A binder for this site has to cover exposed hydrophobic side chains while also accommodating the charges and backbone polar groups that lie among them. Burying a greasy surface is generally favorable, but stripping water from a polar group is costly unless it finds a new partner. The target is a ribosomal protein eL8/eL30/eS12/Gadd45 domain-containing protein from Bacillota, possibly a single domain of it.

Target sequence: MFEELENAENKVVGLKQLLRGLAADEVVMVYIADDADGHVKEQILSAIGEKEIHVVNVESMRELGIRCGIDVAAACAAILKN

The starting design is an 89-residue minibinder: MSLRETLEEIAERAGLTEEEKRSLVELAEYLVRRQGGTEEETVKVFRAAEREAEEAKREGASSGYVAFILRDAGFDFEDILIERARRAQ

Predicted structure:
Amino acid sequence: MFEELENAENKVVGLKQLLRGLAADEVVMVYIADDADGHVKEQILSAIGEKEIHVVNVESMRELGIRCGIDVAAACAAILKN
Amino acid sequence: MSLRETLEEIAERAGLTEEEKRSLVELAEYLVRRQGGTEEETVKVFRAAEREAEEAKREGASSGYVAFILRDAGFDFEDILIERARRAQ
Repeated sequence: MFEELENAENKVVGLKQLLRGLAADEVVMVYIADDADGHVKEQILSAIGEKEIHVVNVESMRELGIRCGIDVAAACAAILKN
Repeated sequence: MSLRETLEEIAERAGLTEEEKRSLVELAEYLVRRQGGTEEETVKVFRAAEREAEEAKREGASSGYVAFILRDAGFDFEDILIERARRAQ
């Protein structure tokens, strides 16, 4: 659900930030926009691999931006561990 | 040149669709208006990202992926701006 993303103080937006978080084992949840490019989705899923991370699909990049509290579209976002 | 005109030029060289161009311009304006980037800094970020975008284009990537490369550089810059603002406190 989106309440966690809307309320999170420790969220990041963008693929580079997401991948850095995954590499550091800091990611709890991943959000991916359905209309994001397939290469973006593939990179994220590959980086997640077999890790126990919840993946939420979001209807569109515009919707994901709104849920992150920003005025722009976003392809992906993550919530990091405290 | 204005921020908008510069980003439109970058988007045109990258082969972005009209919607993708508007989206890139919106992100650049957001970085300046809401996140404290200067226009000069913001332009430099997107110009620096053109190399990766050009390589992807030459390798046959879609305009959507090329647009993503440019936009993601903007989000990476946003993270820098946030940290910079925190340190100024």

Every structure and every judgment about binding here comes from computation, and none from experiment.

The binder faces the target mainly with its second and fourth helices. Each mutant is compared with the reference, meaning the best design up to that point, and replacements always refer to binder positions.

What does S23L do in helix 2, where the binder's Ser23 has no consistent contact with the target?

Result: Predicted binding is improved, and S23L enters the reference. Leu23 only grazes the target's Arg62 and Ala73, so new contacts explain little. Leucine favors helices more than serine does and may steady this part of the binder.

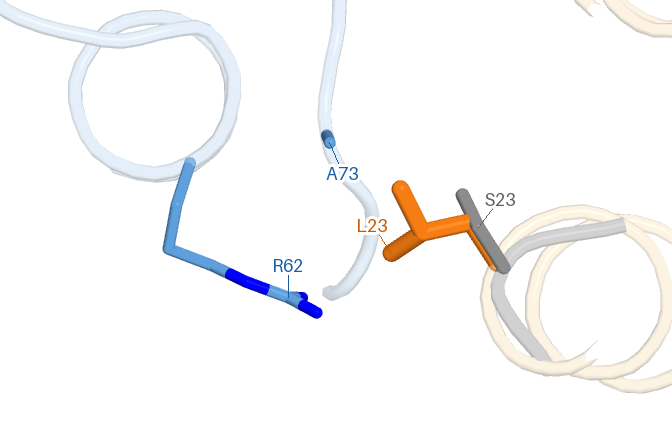
S23L beside target Arg62 and Ala73, with the old side chain in gray, the new one in orange and target residues in blue. Dashes in these pictures mark polar contacts in a single prediction; only those that persist from model to model count as bonds in the text.

What happens when Y30F and I82R are made together? Tyr30, in helix 2, rests against the target's Ile70 and Val72, while Ile82, in helix 4, has no regular partner on the target.

Result: The pair outperforms the reference in silico, and both replacements are kept. Phe30 holds the same hydrophobic partners, and Arg82 brushes target Lys11. Binder Arg34 loses its salt bridge to target Asp71, and target Gln17 now hydrogen-bonds to binder Asp76 instead of the backbone of binder Phe75. A ring without a hydroxyl may suit the nonpolar patch, but neither replacement can be credited alone.

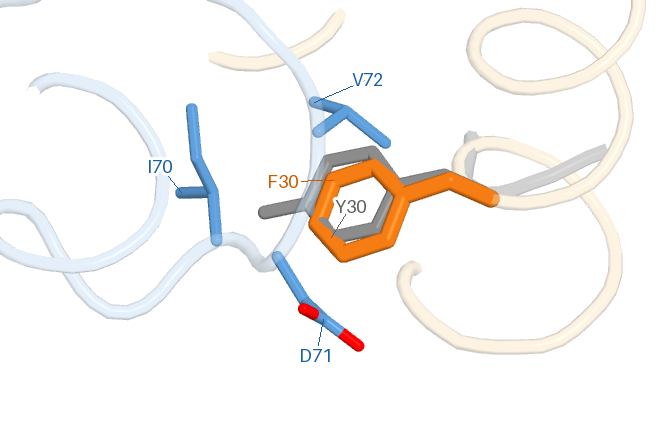
Y30F with target Ile70, Asp71 and Val72.

How does E26S fare, given that Glu26 in helix 2 forms a salt bridge with the target's Arg62?

Result: Predicted affinity falls sharply, so Glu26 stays. Serine makes only faint contact with target Val72, and the salt bridge is gone. The likely cost is the removal of a negative charge near the arginine.

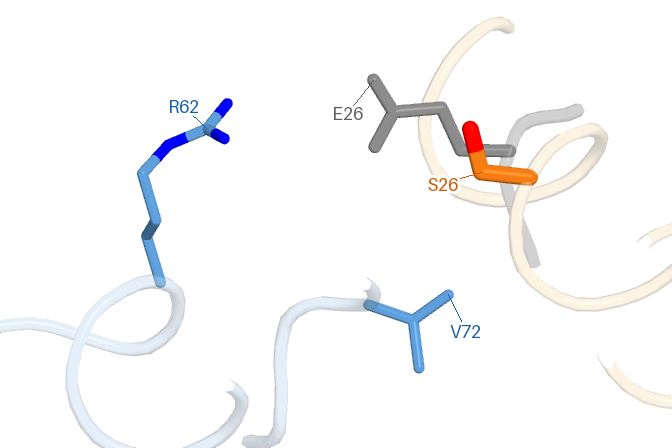
E26S with target Arg62 and Val72.

What follows from G64K in helix 4, where Gly64 just reaches the target's Asp37?

Result: This mutant underperforms in silico and is set aside. Lys64 hydrogen-bonds to the backbone of target Asp35 and lies against Ala36 and Asp37, while target Gln17 switches back from binder Asp76 to the Phe75 backbone. The added contacts do not explain the decline, though confining a long, charged side chain may cost more than they return.

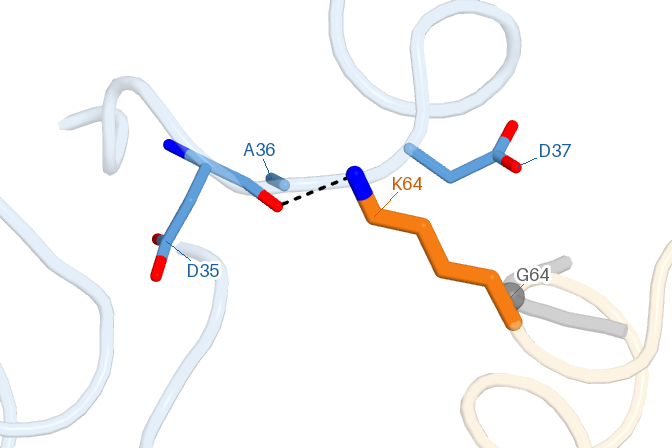
G64K with target Asp35, Ala36 and Asp37.

Phe68, in the binder's helix 4, sits among the target's Leu15, Val40 and Ala75. What is the effect of F68W?

Result: The replacement is predicted to be severely damaging. Tryptophan still meets target Leu15 and Val40 but loses Ala75, and target Gln17 again trades binder Asp76 for the Phe75 backbone. The larger ring probably cannot settle into a hollow that accommodates phenylalanine.

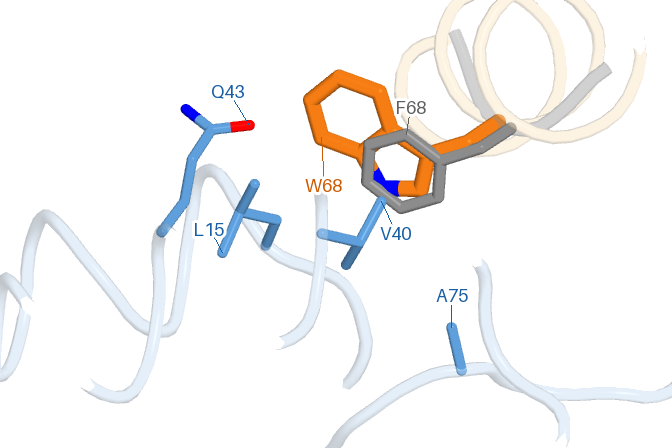
F68W with target Leu15, Val40, Gln43 and Ala75.

What comes of E78M, at a helix 4 position where Glu78 makes no lasting contact with the target?

Result: Predicted affinity rises, and E78M is carried forward. Met78 lies against target Val13, which binder Phe75 also touches. A flexible nonpolar chain plausibly extends this hydrophobic patch in a way that a carboxylate cannot.

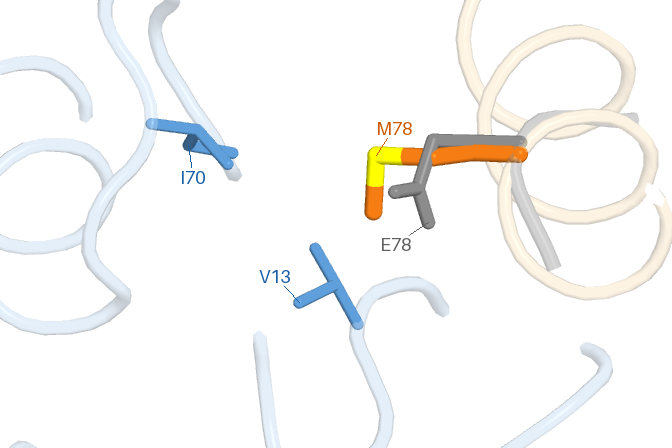
E78M with target Val13 and Ile70.

Tyr65, in the binder's helix 4, lies across the target's Asp37, His39 and Val40 and hydrogen-bonds to its Gln43. How does Y65N compare?

Result: Predicted binding is greatly reduced. Of those target partners, Asn65 retains only His39. Asparagine can form hydrogen bonds, but it seems too short to span the surface that tyrosine covers.

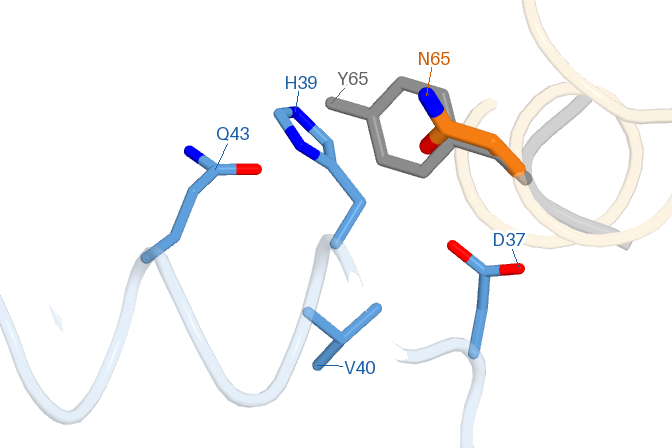
Y65N with target Asp37, His39, Val40 and Gln43.

What about Y65K, which puts lysine in place of the same ring and its hydrogen bond to target Gln43?

Result: The mutant underperforms by a wide margin in silico. Lys65 contacts target His39 and makes a backbone hydrogen bond to target Asp37. Binder Phe68 also gains His39, while binder Asp72 loses target Gly14. Length apparently cannot substitute for a flat ring with a polar tip.

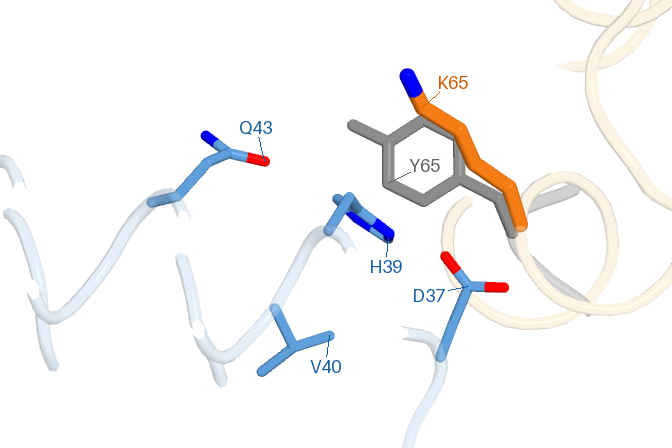
Y65K with target Asp37, His39, Val40 and Gln43.

How does the design respond to E26D, which shortens the binder side chain that pairs with the target's Arg62?

Result: The replacement is predicted to be tolerated, with binding about unchanged, and the reference keeps Glu26. Like serine, aspartate loses the salt bridge and only skims target Val72. Since the two fare so differently, negative charge in this neighborhood may matter more than a direct ion pair.

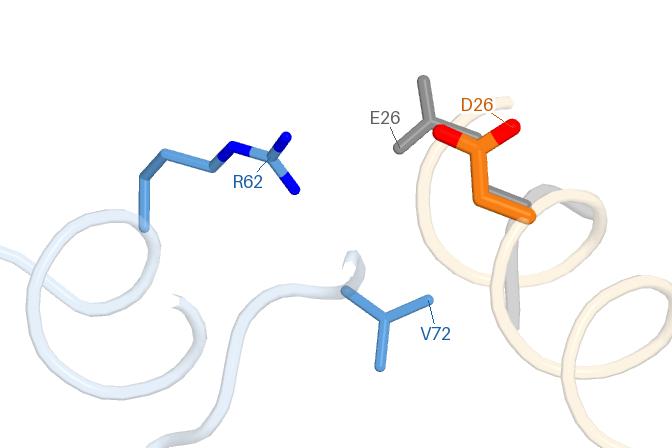
E26D with target Arg62 and Val72.

What does Y65T do at the spot where the binder's tyrosine meets target Asp37, His39, Val40 and Gln43?

Result: Predicted affinity falls. Thr65 hydrogen-bonds to target Asp37 through both side chain and backbone but gives up the other partners. Binder Ser62 loses its own bond to Asp37, and binder Asp72 loses target Gly14. The new bonds may partly offset the missing ring, which would fit a milder setback than with asparagine or lysine.

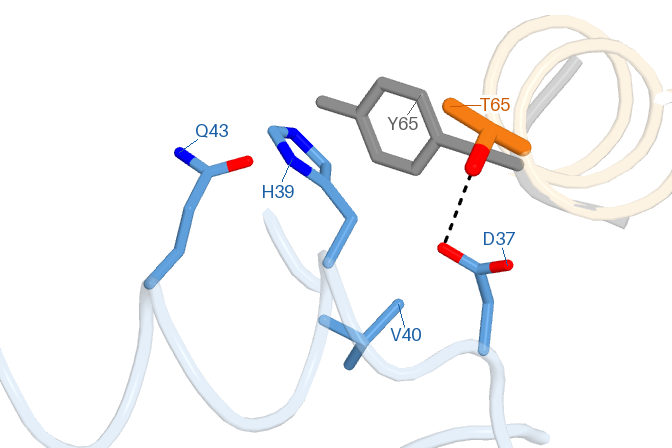
Y65T with target Asp37, His39, Val40 and Gln43.

The binder's Phe30 covers the target's Ile70 and Val72. What happens with F30A?

Result: There is a large drop in predicted affinity. Ala30 scarcely reaches target Val72, and binder Met78 loses its contact with target Val13. The ring appears both to bury the target's loop and to support neighboring hydrophobic contacts.

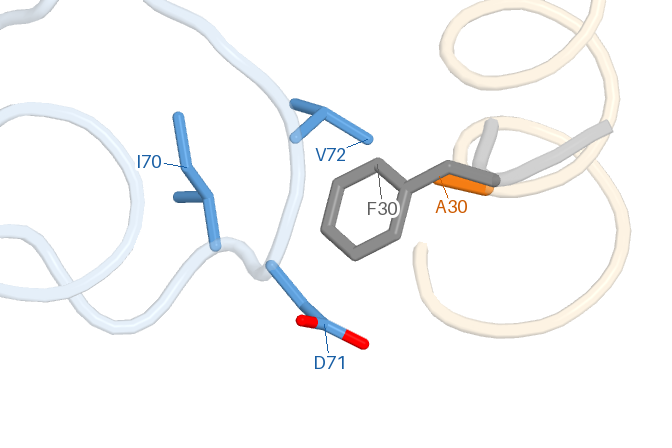
F30A with target Ile70, Asp71 and Val72.

What is the effect of L27S in helix 2, where Leu27 lightly touches the target's Val72?

Result: Predicted binding is reduced. Ser27 keeps that light touch, but binder Arg71 loses its hydrogen bond to the backbone of target Ala73. Meanwhile, binder Glu52 gains a salt bridge to target Lys16, and binder Phe75 reaches target Gly14. Leucine may act indirectly, by helping to position the binder's helices.

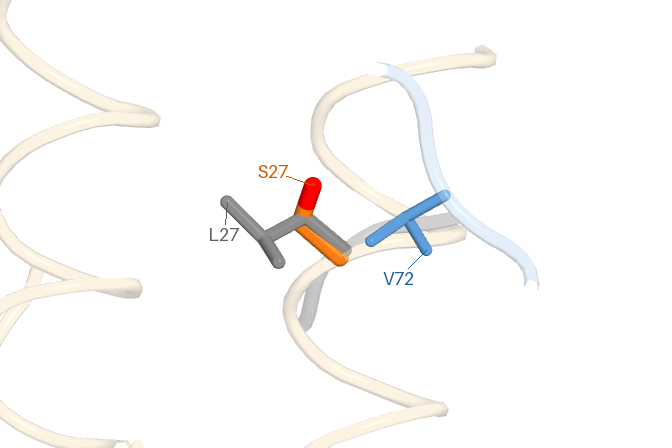
L27S with target Val72.

How does M78I fare, with the binder's Met78 resting against the target's Val13?

Result: It is predicted to be highly damaging. Ile78 finds no stable contact with the target, although binder Phe75 picks up target Gly14. Hydrophobicity alone seems insufficient here, as isoleucine is shorter than methionine and branches close to the backbone.

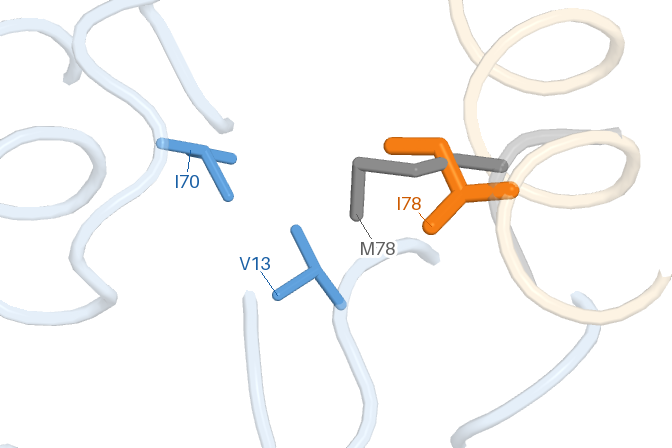
M78I with target Val13 and Ile70.

What do G64F and R71N do together in helix 4? Gly64 has slight contact with the target's Asp37, and binder Arg71 hydrogen-bonds to the backbone of target Ala73.

Result: The combination underperforms the reference in silico. Phe64 lies against target Ala36, Asp37 and Met61, but Asn71 has no steady partner, and binder Ser62 loses its bond to target Asp37. The lost hydrogen bonds may outweigh the added surface, though the two effects cannot be separated.

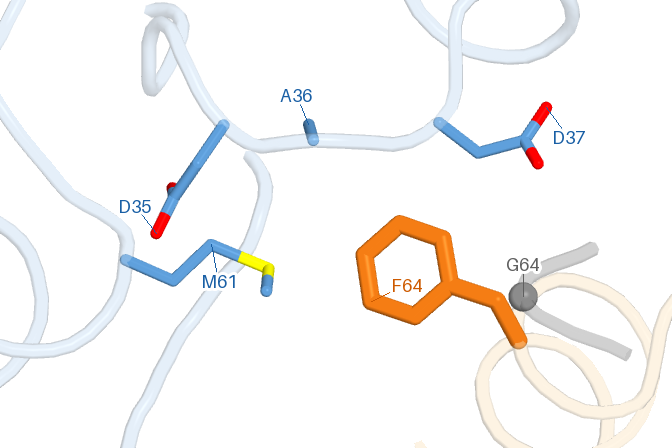
G64F with target Asp35, Ala36, Asp37 and Met61.

What follows from L23V, where the binder's Leu23 grazes the target's Arg62 and Ala73?

Result: Predicted affinity falls. Val23 brushes the same residues and target Val72, but binder Arg71 loses its bond to target Ala73, and binder Phe75 slips off Val72. Valine, like serine, is a poorer helix former than leucine, so altered support for nearby contacts is a possible cause.

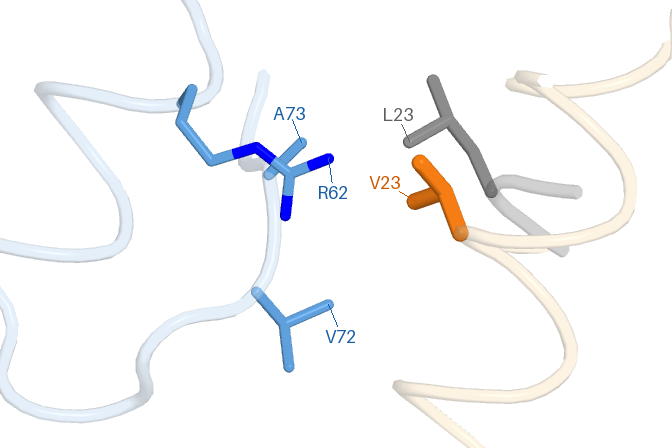
L23V with target Arg62, Val72 and Ala73.

Phe75, in the binder's helix 4, nestles among the target's Val13, Ile70, Val72 and Ala74. What does the added hydroxyl of F75Y do?

Result: Predicted binding is strongly reduced. Tyr75 hydrogen-bonds to the backbone of target Ala73, and its own backbone bonds to target Gln17. It contacts the target's Val13, Gly14 and Ala74 but leaves Ile70 and Val72, while binder Leu23 settles against Ala73. Satisfying the hydroxyl probably draws the ring out of its hydrophobic seat.

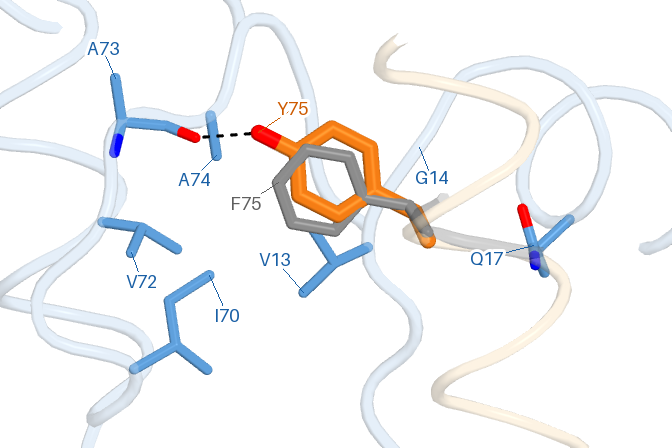
F75Y with target Val13, Gly14, Gln17, Ile70, Val72, Ala73 and Ala74.

What comes of pairing F30I with R71Y? Binder Phe30 covers target Ile70 and Val72, and binder Arg71 bonds to the backbone of target Ala73.

Result: Together they are predicted to be very damaging. Ile30 only skims target Asp71 and Val72, and Tyr71 makes no consistent contact. Binder Phe75 gains target Gly14, but the binder's Glu26, Ser62 and Tyr65 lose their polar links to target Arg62, Asp37 and Gln43, respectively. Such scattered losses suggest a shift of the whole binder, for which either replacement could be responsible.

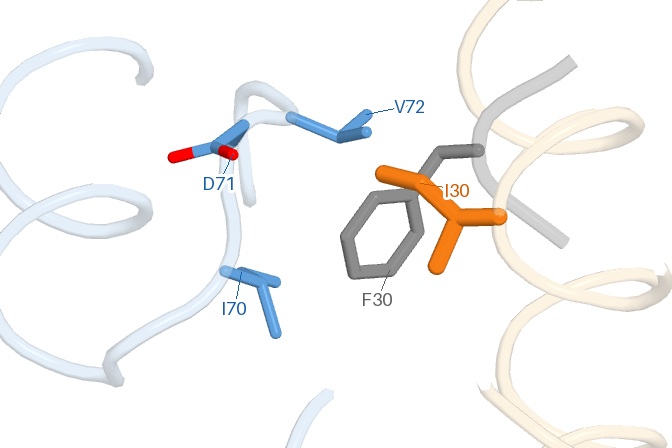
F30I with target Ile70, Asp71 and Val72.

How does Y65E compare with the binder's tyrosine, whose target partners are Asp37, His39, Val40 and Gln43?

Result: Predicted affinity falls steeply. Glu65 loses the ring's contacts and places a negative charge near target Asp37. Binder Ser62 no longer bonds to that aspartate, and binder Asp72 loses target Gly14. Repulsion likely adds to the cost of removing the ring.

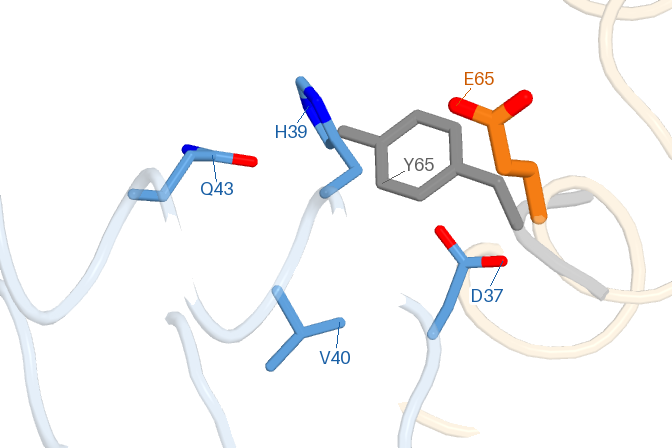
Y65E with target Asp37, His39, Val40 and Gln43.

What happens when Y65L accompanies D72N? Tyr65 spans the target patch around His39, while Asp72, also in binder helix 4, lies against target Gly14 and Leu15 and hydrogen-bonds to the backbone of Leu15 and Lys16.

Result: This mutant heavily underperforms in silico. Leu65 touches target His39 and makes a backbone bond to target Asp37, while Asn72 keeps only weak contact with target Leu15 and Lys16. Binder Asp76 moves its salt bridge from target Arg20 to Lys16, and the binder's Phe75 and Met78 lose target Val72 and Val13. New contacts from binder Leu23 and Asp79 do not compensate. A carboxylate probably suits backbone NH groups better than an amide does, but losing tyrosine could account for the outcome by itself.

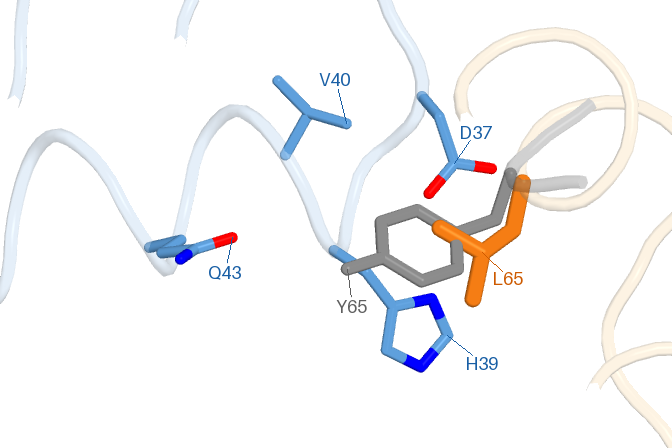
Y65L with target Asp37, His39, Val40 and Gln43.

The best design overall carries S23L, Y30F, E78M and I82R. It far outperforms the starting design in silico, and its interface is predicted with confidence.

Final sequence: MSLRETLEEIAERAGLTEEEKRLLVELAEFLVRRQGGTEEETVKVFRAAEREAEEAKREGASSGYVAFILRDAGFDFMDILRERARRAQ

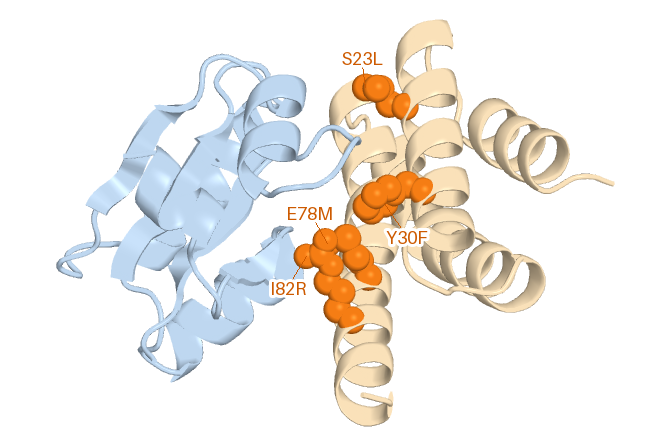
The final complex, with the target in pale blue, the binder in pale orange and side chains that differ from the start as orange spheres.

For this target, the predictions favor a binder with closely fitted aromatic side chains. Phe30 and Phe75 cover the target's Ile70 and Val72, Phe68 sits by its Leu15, Val40 and Ala75, and Tyr65 lies across its Asp37, His39 and Val40 while bonding to Gln43. Around this core, they favor a long, unbranched nonpolar residue at binder position 78 to reach target Val13, and leucine at binder positions 23 and 27.

Among polar groups, the predictions favor an acid at binder position 26, either glutamate or aspartate, near target Arg62. Binder Arg71 and Asp72 bond to the target's backbone and look worth keeping, although each is changed only alongside another replacement. Glycine remains the preferred choice of those tried at binder position 64.

The models argue against removing the rings at binder positions 30 and 65, enlarging the ring at 68, adding a hydroxyl at 75, using valine at 23 or isoleucine at 78, and placing an acid beside target Asp37. Extra contacts are not predicted to help when they come at the expense of the aromatic core's fit.